A phenylalanine on one helix of the target, flanked by aliphatic and acidic side chains, marked the site on this putative gamma-glutamylcyclotransferase. The starting minibinder laid two helices across it. All structures and binding effects described here were computed rather than measured.

Target: MEACNVFVYGTLIADDVVRILLKRVPPSSPAILHGYHRFSIKGRVYPAILPVDKKSVTGKVLMGITGRELDILDAFEDVEYERRDVEVALVESSEKLQAAVYVWGNSSDPDLHGEWDFEISCSARYSSIFHLCFKHEGMEEESHRGIPHNDSGFQGGA

Starting binder: MSAELQKLEKEIINLLEIVMEYRAKIRKVKAAIRKAMEEGDDDEKLIRLMRILMKYNQKRARAHKKLKAAVKEFLKVLPQERAEEAARKQQ

Computed backbone of the complex, before any changes:
């Protein structure tokens, strides 16, 4: 039940966006995340971060984020980013805080990714059923718009 | 508060709610698939559940793409509207 901190470095830096999503603007402070680097991803307009030794990312930390609000941020970042626990340094005080951050994930096709989730067994029986679902539904042909990796390039990292 | 920004804000809120709705539905269907596999349920039930999962994922992905586009447009329009508002107040 403890509220958490979230480090943001892209679209969520904009208070107006955060207000729309959360219906409030949480307290925030400028912060630095060490050990990560901000990239432009091919096919993306907005940046993402990945671990890179001796690099840093500037941004801010949103404080007092509730579990419900975290669910909202997870939905906004969706499947292309993975949430990780990190330590950030406050710019003004050098104080260290534990925070969550959204890091570029390996998401290529939400339909395929969901079917190979850890929760779903890869038994021979399951593999046969999975194959029938793909062939019968023709879902691969509908995926002309289902490559979110390339289409979500405008989304800012957290 | 221009009408364009208000329209975009309402669109963002609506799309976010749709994404969250399908995320919840996906969680429930994944739990049902896991239970059916653990209990050795028949293939017909698993096929039905997996088709539902694929459908919900497609709907979530479509709504999420629209959500990101709406936020991008909001951030594009916002500075222009702020500058126009400031100019009016200079009178």
């Amino acid at each position: 039940m403890e509220a958490c901190n979230v480090f943001v470095y892209g679209t969520l830096i904009a208070d107006d966006v955060v207000r729309i999503l959360l219906k409030r603007v949480p307290p925030s402070s400028p912060a630095i995340l060490h050990g990560y680097h901000r990239f432009s991803i091919k096919g993306r307009v907005y940046p993402a971060i990945l671990p890179v030794d001796k690099k840093s990312v500037t941004g801010k930390v949103l404080m007092g984020i509730t579990g419900r609000e975290l669910d909202i941020l997870d939905a906004f970042e969706d499947v292309e980013y993975e949430r990780r626990d990190v330590e950030v340094a406050l710019v003004e005080s050098s104080e260290k805080l534990q925070a969550a951050v959204y890091v570029w994930g390996n998401s290529s096709d939400p339909d395929l990714h969901g079917e190979w989730d850890f929760e779903i067994s890869c038994s021979a029986r399951y593999s046969s059923i999975f194959h029938l679902c793909f062939k019968h539904e023709g879902m691969e042909e509908e995926s002309h718009r289902g490559i979110p990796h390339n289409d979500s390039g405008f989304q800012g990292g957290a | 508060m221009s009408a364009e920004l208000q329209k975009l804000e309402k669109e963002i809120i609506n799309l976010l709610e749709i994404v969250m709705e399908y995320r919840a539905k996906i969680r429930k269907v994944k739990a049902a698939i896991r239970k059916a596999m653990e209990e050795g349920d028949d293939d017909e039930k698993l096929i039905r559940l997996m088709r539902i999962l694929m459908k919900y994922n497609q709907k979530r992905a479509r709504a999420h793409k629209k959500l990101k586009a709406a936020v991008k447009e909001f951030l594009k329009v916002l500075p222009q509207e702020r500058a126009e508002e400031a100019a009016r107040k200079q009178q």

## Step 1: M20S, D41G, A69K, K72N

In the computational screen, these swaps were predicted to weaken binding. The binder's Met20, in helix 1, had packed against target Asp71, Ile72 and Ala75, whereas serine only grazed Ala75. Loop residue Gly41 lost a hydrogen bond to target Arg125, Asn72 traded target Phe154 for Val45, and position 69 remained unengaged. The binder shifted, plausibly in part through lost hydrophobic packing.

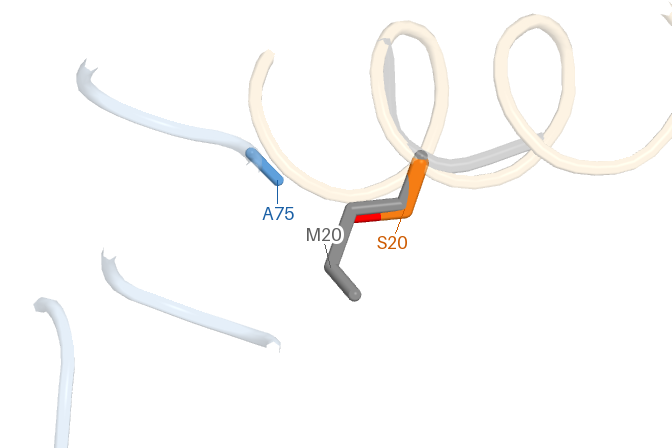
M20S near target Ala75, with the old side chain gray, the new one orange and target residues blue. Dashes in these pictures mark polar contacts in a single prediction; only those that persist from model to model count as bonds in the text.

## Step 2: L16Y, K30R, M37A

Under these swaps, predicted affinity fell sharply, and the binder could not be placed reliably. All lay in helix 1, where Leu16 had met target Leu21 and Ile72, Met37 had met Ile120 and Tyr126, and Lys30 had brushed Gly114. Tyrosine may have been too bulky for the leucine's niche.

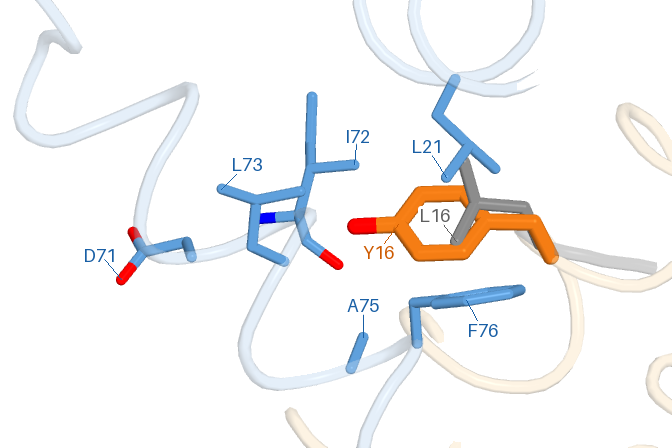
L16Y overlaid on the earlier pose, near target Leu21, Ile72 and Phe76.

## Step 3: E9K, E39N, M50F, Q58R

Predicted affinity stayed about level with the current lead. In helix 1, Lys9 gave up a salt bridge to target Arg19 but still touched Ile20, while position 39 stayed unengaged. In helix 2, Phe50 covered much the same hydrophobic patch as methionine, and Arg58 loosened contact with target Met139.

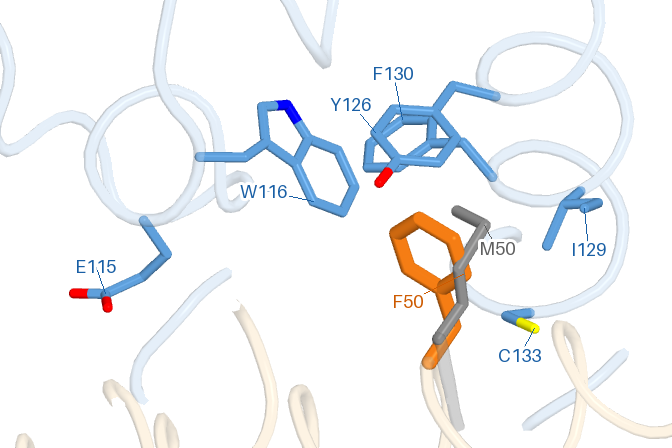
M50F among target Tyr126, Ile129, Phe130 and Cys133.

## Step 4: E9K, A36V, K72Q

Relative to the current lead, these swaps strengthened the modelled association and were carried forward. Lys9 behaved as before, Val36 made no lasting contact, and Gln72 in helix 2 left target Phe154 to brush Val45. The binder shifted, shedding links to target Arg125 and Tyr126, so the contacts did not explain the gain.

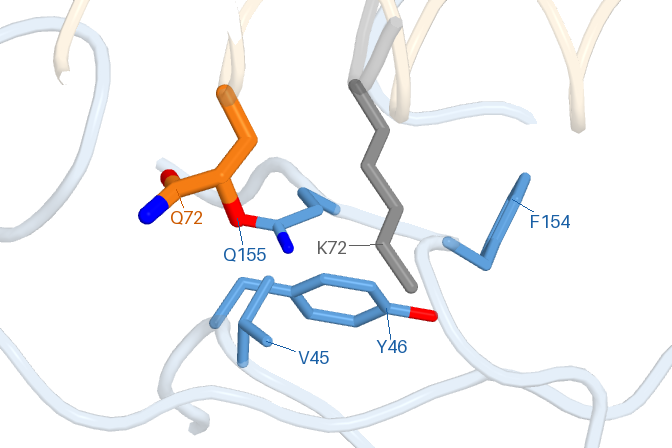
K72Q near target Val45, Tyr46 and Phe154.

## Step 5: R23Q, N57Y, A61G

These swaps probably left the binder holding far less tightly, by prediction. Arg23 in helix 1 had packed on target Asp74 and Ala75 and paired with Asp78; neutral glutamine did neither. The binder moved, with Tyr57 newly reaching target Glu115. Gly61 touched nothing but may have destabilized helix 2.

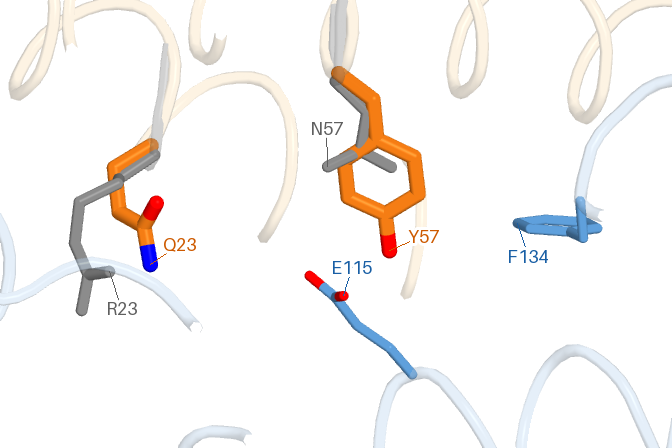
R23Q and N57Y, with target Glu115 and Phe134.

## Step 6: N57W, K68T, Q72H, R82D

These helix 2 swaps greatly weakened predicted binding, leaving no trustworthy pose. Asn57 had been unengaged, Lys68 had lain against target Phe76, and Gln72 had skimmed Val45. Arg82 had formed a salt bridge with target Asp16, which an aspartate would be expected to repel.

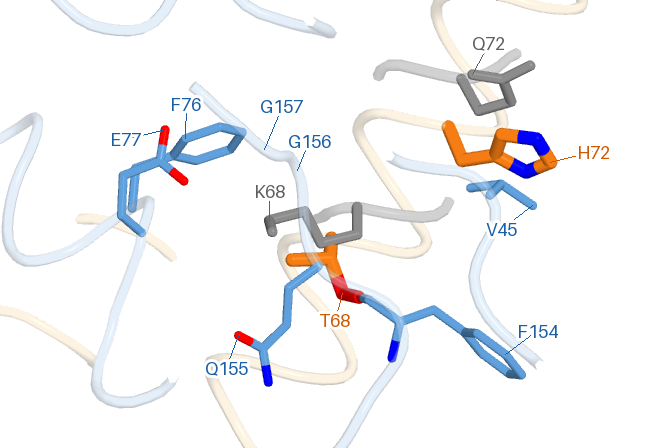
K68T and Q72H near target Val45, Phe76 and Glu77.

## Step 7: V71Y

This lone swap was predicted to weaken binding severely. Val71 in helix 2 had fitted against target Val17 and Phe76. Tyrosine kept those partners, reached Tyr46 and hydrogen-bonded to Thr11, but the binder shifted and lost packing on target Asp16, Ile20 and Leu21. The ring apparently gained its contacts at its neighbours' expense.

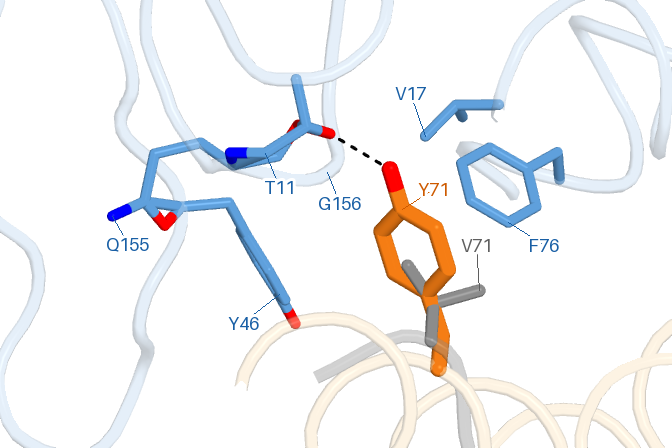
V71Y among target Thr11, Val17, Tyr46 and Phe76.

## Step 8: P79A

Under P79A, computed affinity rose, and the swap joined the current lead. Proline had made no steady contact, whereas alanine packed against target Arg125. Alanine also restores a backbone amide hydrogen, so it may have helped by regularizing this end of helix 2.

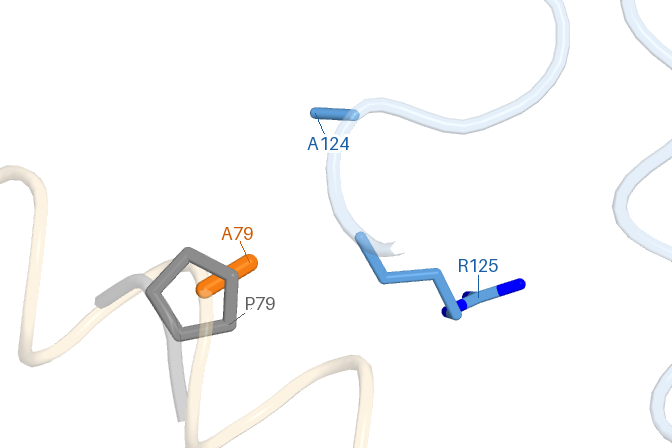
P79A beside target Ala124 and Arg125.

## Step 9: L16R, R23K, R82N

Predicted affinity dropped far below the current lead, with no dependable pose. Arg16 put a charge where leucine had met target Leu21 and Ile72, and Asn82 removed the charge that had paired with target Asp16. Lys23 stayed positive but offered less reach toward target Asp78. Any of these could have contributed.

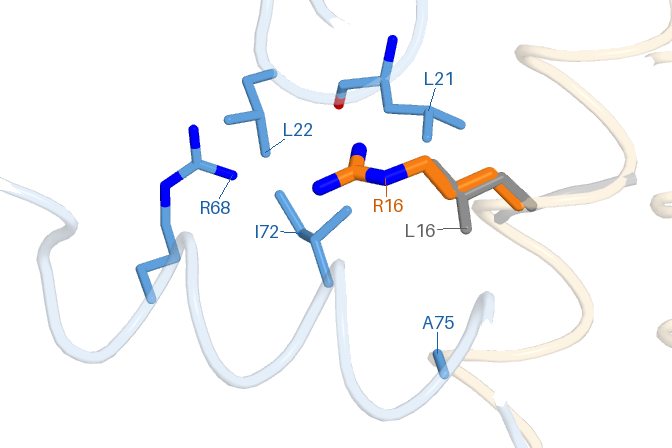
L16R overlaid on the earlier pose, near target Leu21 and Ile72.

## Step 10: K65R

This swap scarcely altered the modelled association and was not kept. Neither lysine nor arginine at this helix 2 position engaged the target steadily, and the charge was unchanged.

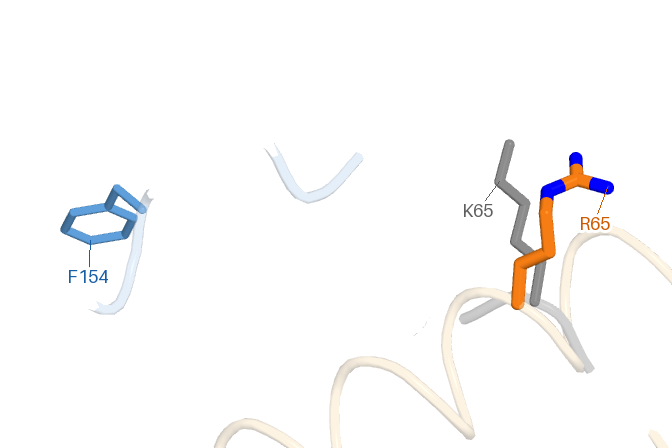
K65R with target Phe154.

## Step 11: E11I, E21K, L67F

The model left this variant binding about as tightly as the current lead, which stood. Positions 11 and 21 in helix 1 stayed out of contact. In helix 2, Phe67 kept leucine's packing on target Phe76 and added Leu21, suggesting room for a ring but no evident benefit.

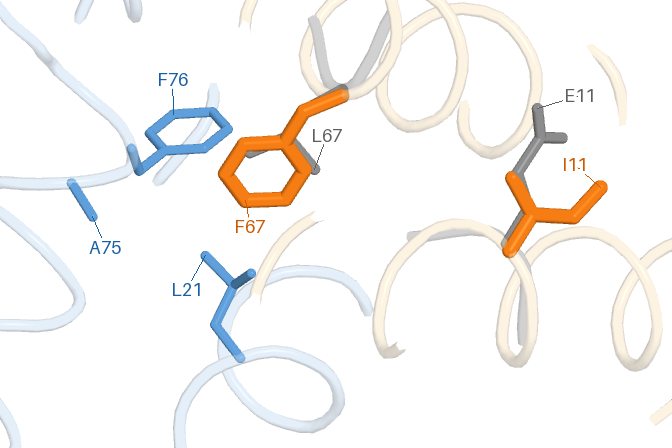
L67F and E11I, with target Leu21, Ala75 and Phe76.

## Step 12: E73R

This charge reversal in helix 2 left predicted binding essentially as it was, and was set aside. Neither side chain held the target, and the binder's Lys68 lost contact with target Tyr46 at no apparent cost.

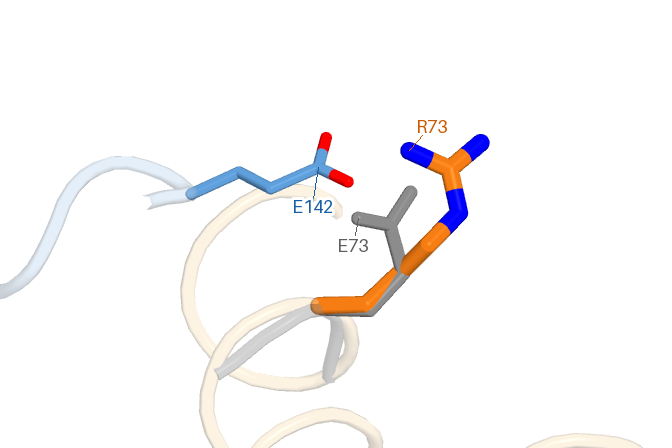
E73R with target Glu142.

## Step 13: I13V, A69P, L75A

These swaps were predicted to weaken binding greatly. Leu75 in helix 2 had packed against target Val17, Arg125, Tyr126 and Ile129; alanine merely brushed Ile129. Val13 in helix 1 nearly lost target Ile20, and the binder shifted. Pro69 made no contact but may have kinked helix 2, so lost packing was not the only suspect.

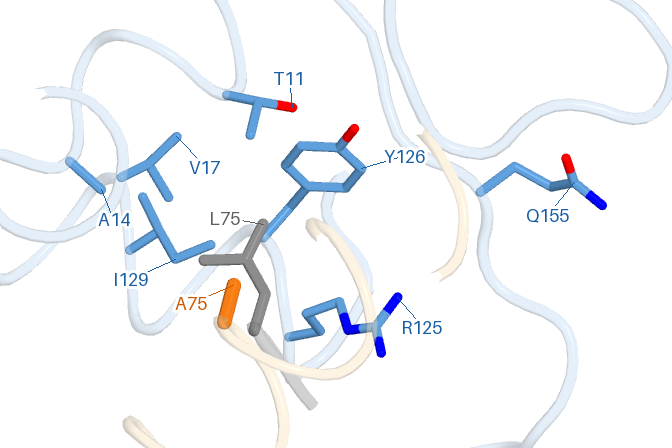
L75A near target Val17, Arg125, Tyr126 and Ile129.

## Step 14: K9I, R23F, L75Y, L78K

Under these swaps, computed affinity fell steeply, and no credible pose emerged. Phe23 could not replace the salt bridge to target Asp78, and Tyr75 may have crowded the surface around target Val17. Lys9 and Leu78 had rested on target Ile20 and Asp16, respectively, and the effects of replacing them could not be separated out.

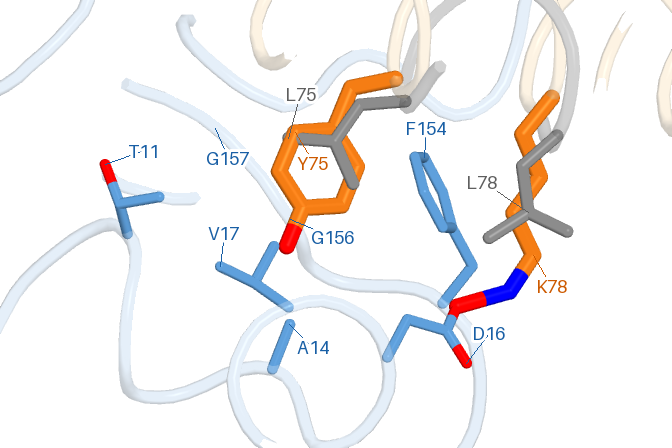
L75Y and L78K near target Ala14, Asp16 and Val17.

## Step 15: E11I, M54Q, L67F, Q72W

Predicted affinity improved, and this variant became the current lead. Gln72 had by now settled against target Val45, Gly153, Phe154 and Gln155. Tryptophan kept Val45, packed on Thr11 and Cys122, and hydrogen-bonded to Thr11, a combination suited to the indole ring. Phe67 again added target Leu21, while positions 11 and 54 were unengaged. Because E11I and L67F had appeared in a neutral variant, Q72W was the likeliest contributor, though it was never tested alone.

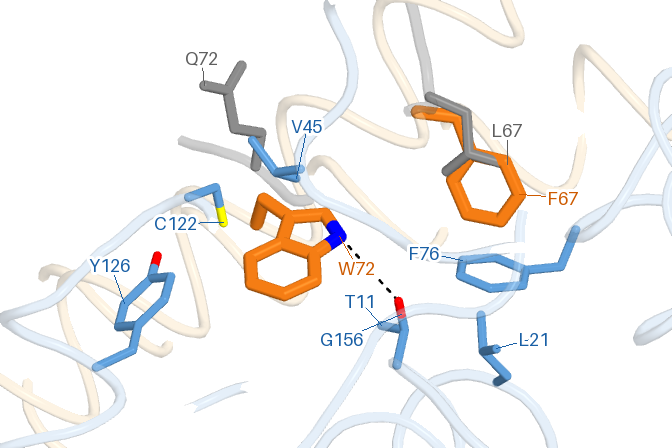
Q72W and L67F with target Thr11, Leu21, Val45, Phe76 and Cys122.

## Step 16: L15N, L53Y, E85Q, K89N

Relative to the current lead, these swaps greatly weakened the modelled association. None of these positions touched the target steadily, before or after, yet the binder shifted and its Trp72 lost target Cys122 and the hydrogen bond to Thr11. Replacing a leucine in each helix may have disturbed the binder's own packing.

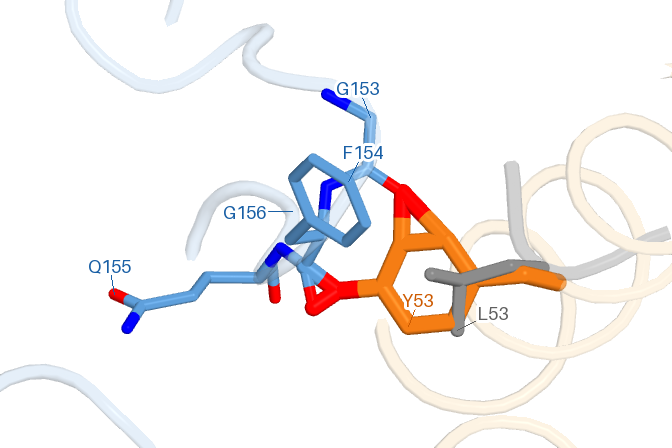
L53Y with target Gly153, Phe154, Gln155 and Gly156.

## Step 17: K9R, R60E, R82L

By prediction, these swaps left the binder far less tightly bound, without a reliable pose. Arg9 conserved the charge beside target Ile20. In helix 2, however, Glu60 reversed the charge that had paired with target Asp78, and Leu82 removed the one that had paired with Asp16, the likelier causes.

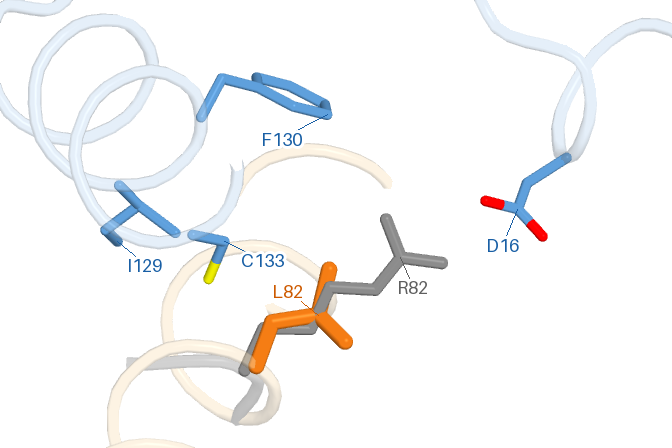
R82L overlaid on the earlier pose, near target Asp16 and Ile129.

The best design came from step 15 and carried E9K, E11I, A36V, M54Q, L67F, K72W and P79A. It had a confidently modelled interface and was predicted to bind far better than the start.

Final binder: MSAELQKLKKIIINLLEIVMEYRAKIRKVKAAIRKVMEEGDDDEKLIRLMRILQKYNQKRARAHKKFKAAVWEFLKVLAQERAEEAARKQQ

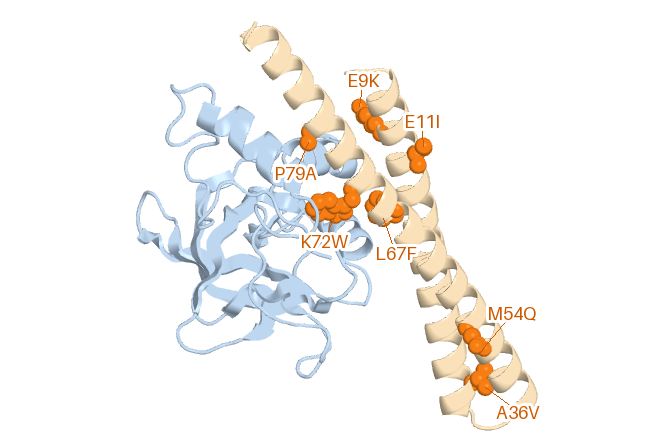
The final complex, with the target pale blue, the binder pale orange and side chains changed from the start as orange spheres.

The predictions favored a hydrophobic centre of closely matched side chains. The binder's Leu16 and Met20 covered target Ile72, Ile12 and Phe74 covered Ile20, and Phe67, Val71 and Leu75 lay across Val17, Leu21 and Phe76. Position 67 tolerated leucine or phenylalanine, whereas position 71 preferred valine to tyrosine. Tryptophan at 72, bonded to target Thr11, and alanine in place of proline at 79 completed the favored set.

At the rim, the predictions favored arginines at binder positions 23 and 60, facing target Asp78, and at 82, facing Asp16, although these were only ever changed alongside other residues. Designs fared worse in the models when their swaps included removing those charges, shrinking or overfilling the central side chains, placing proline or glycine within a helix, or replacing leucines that may support the binder's fold.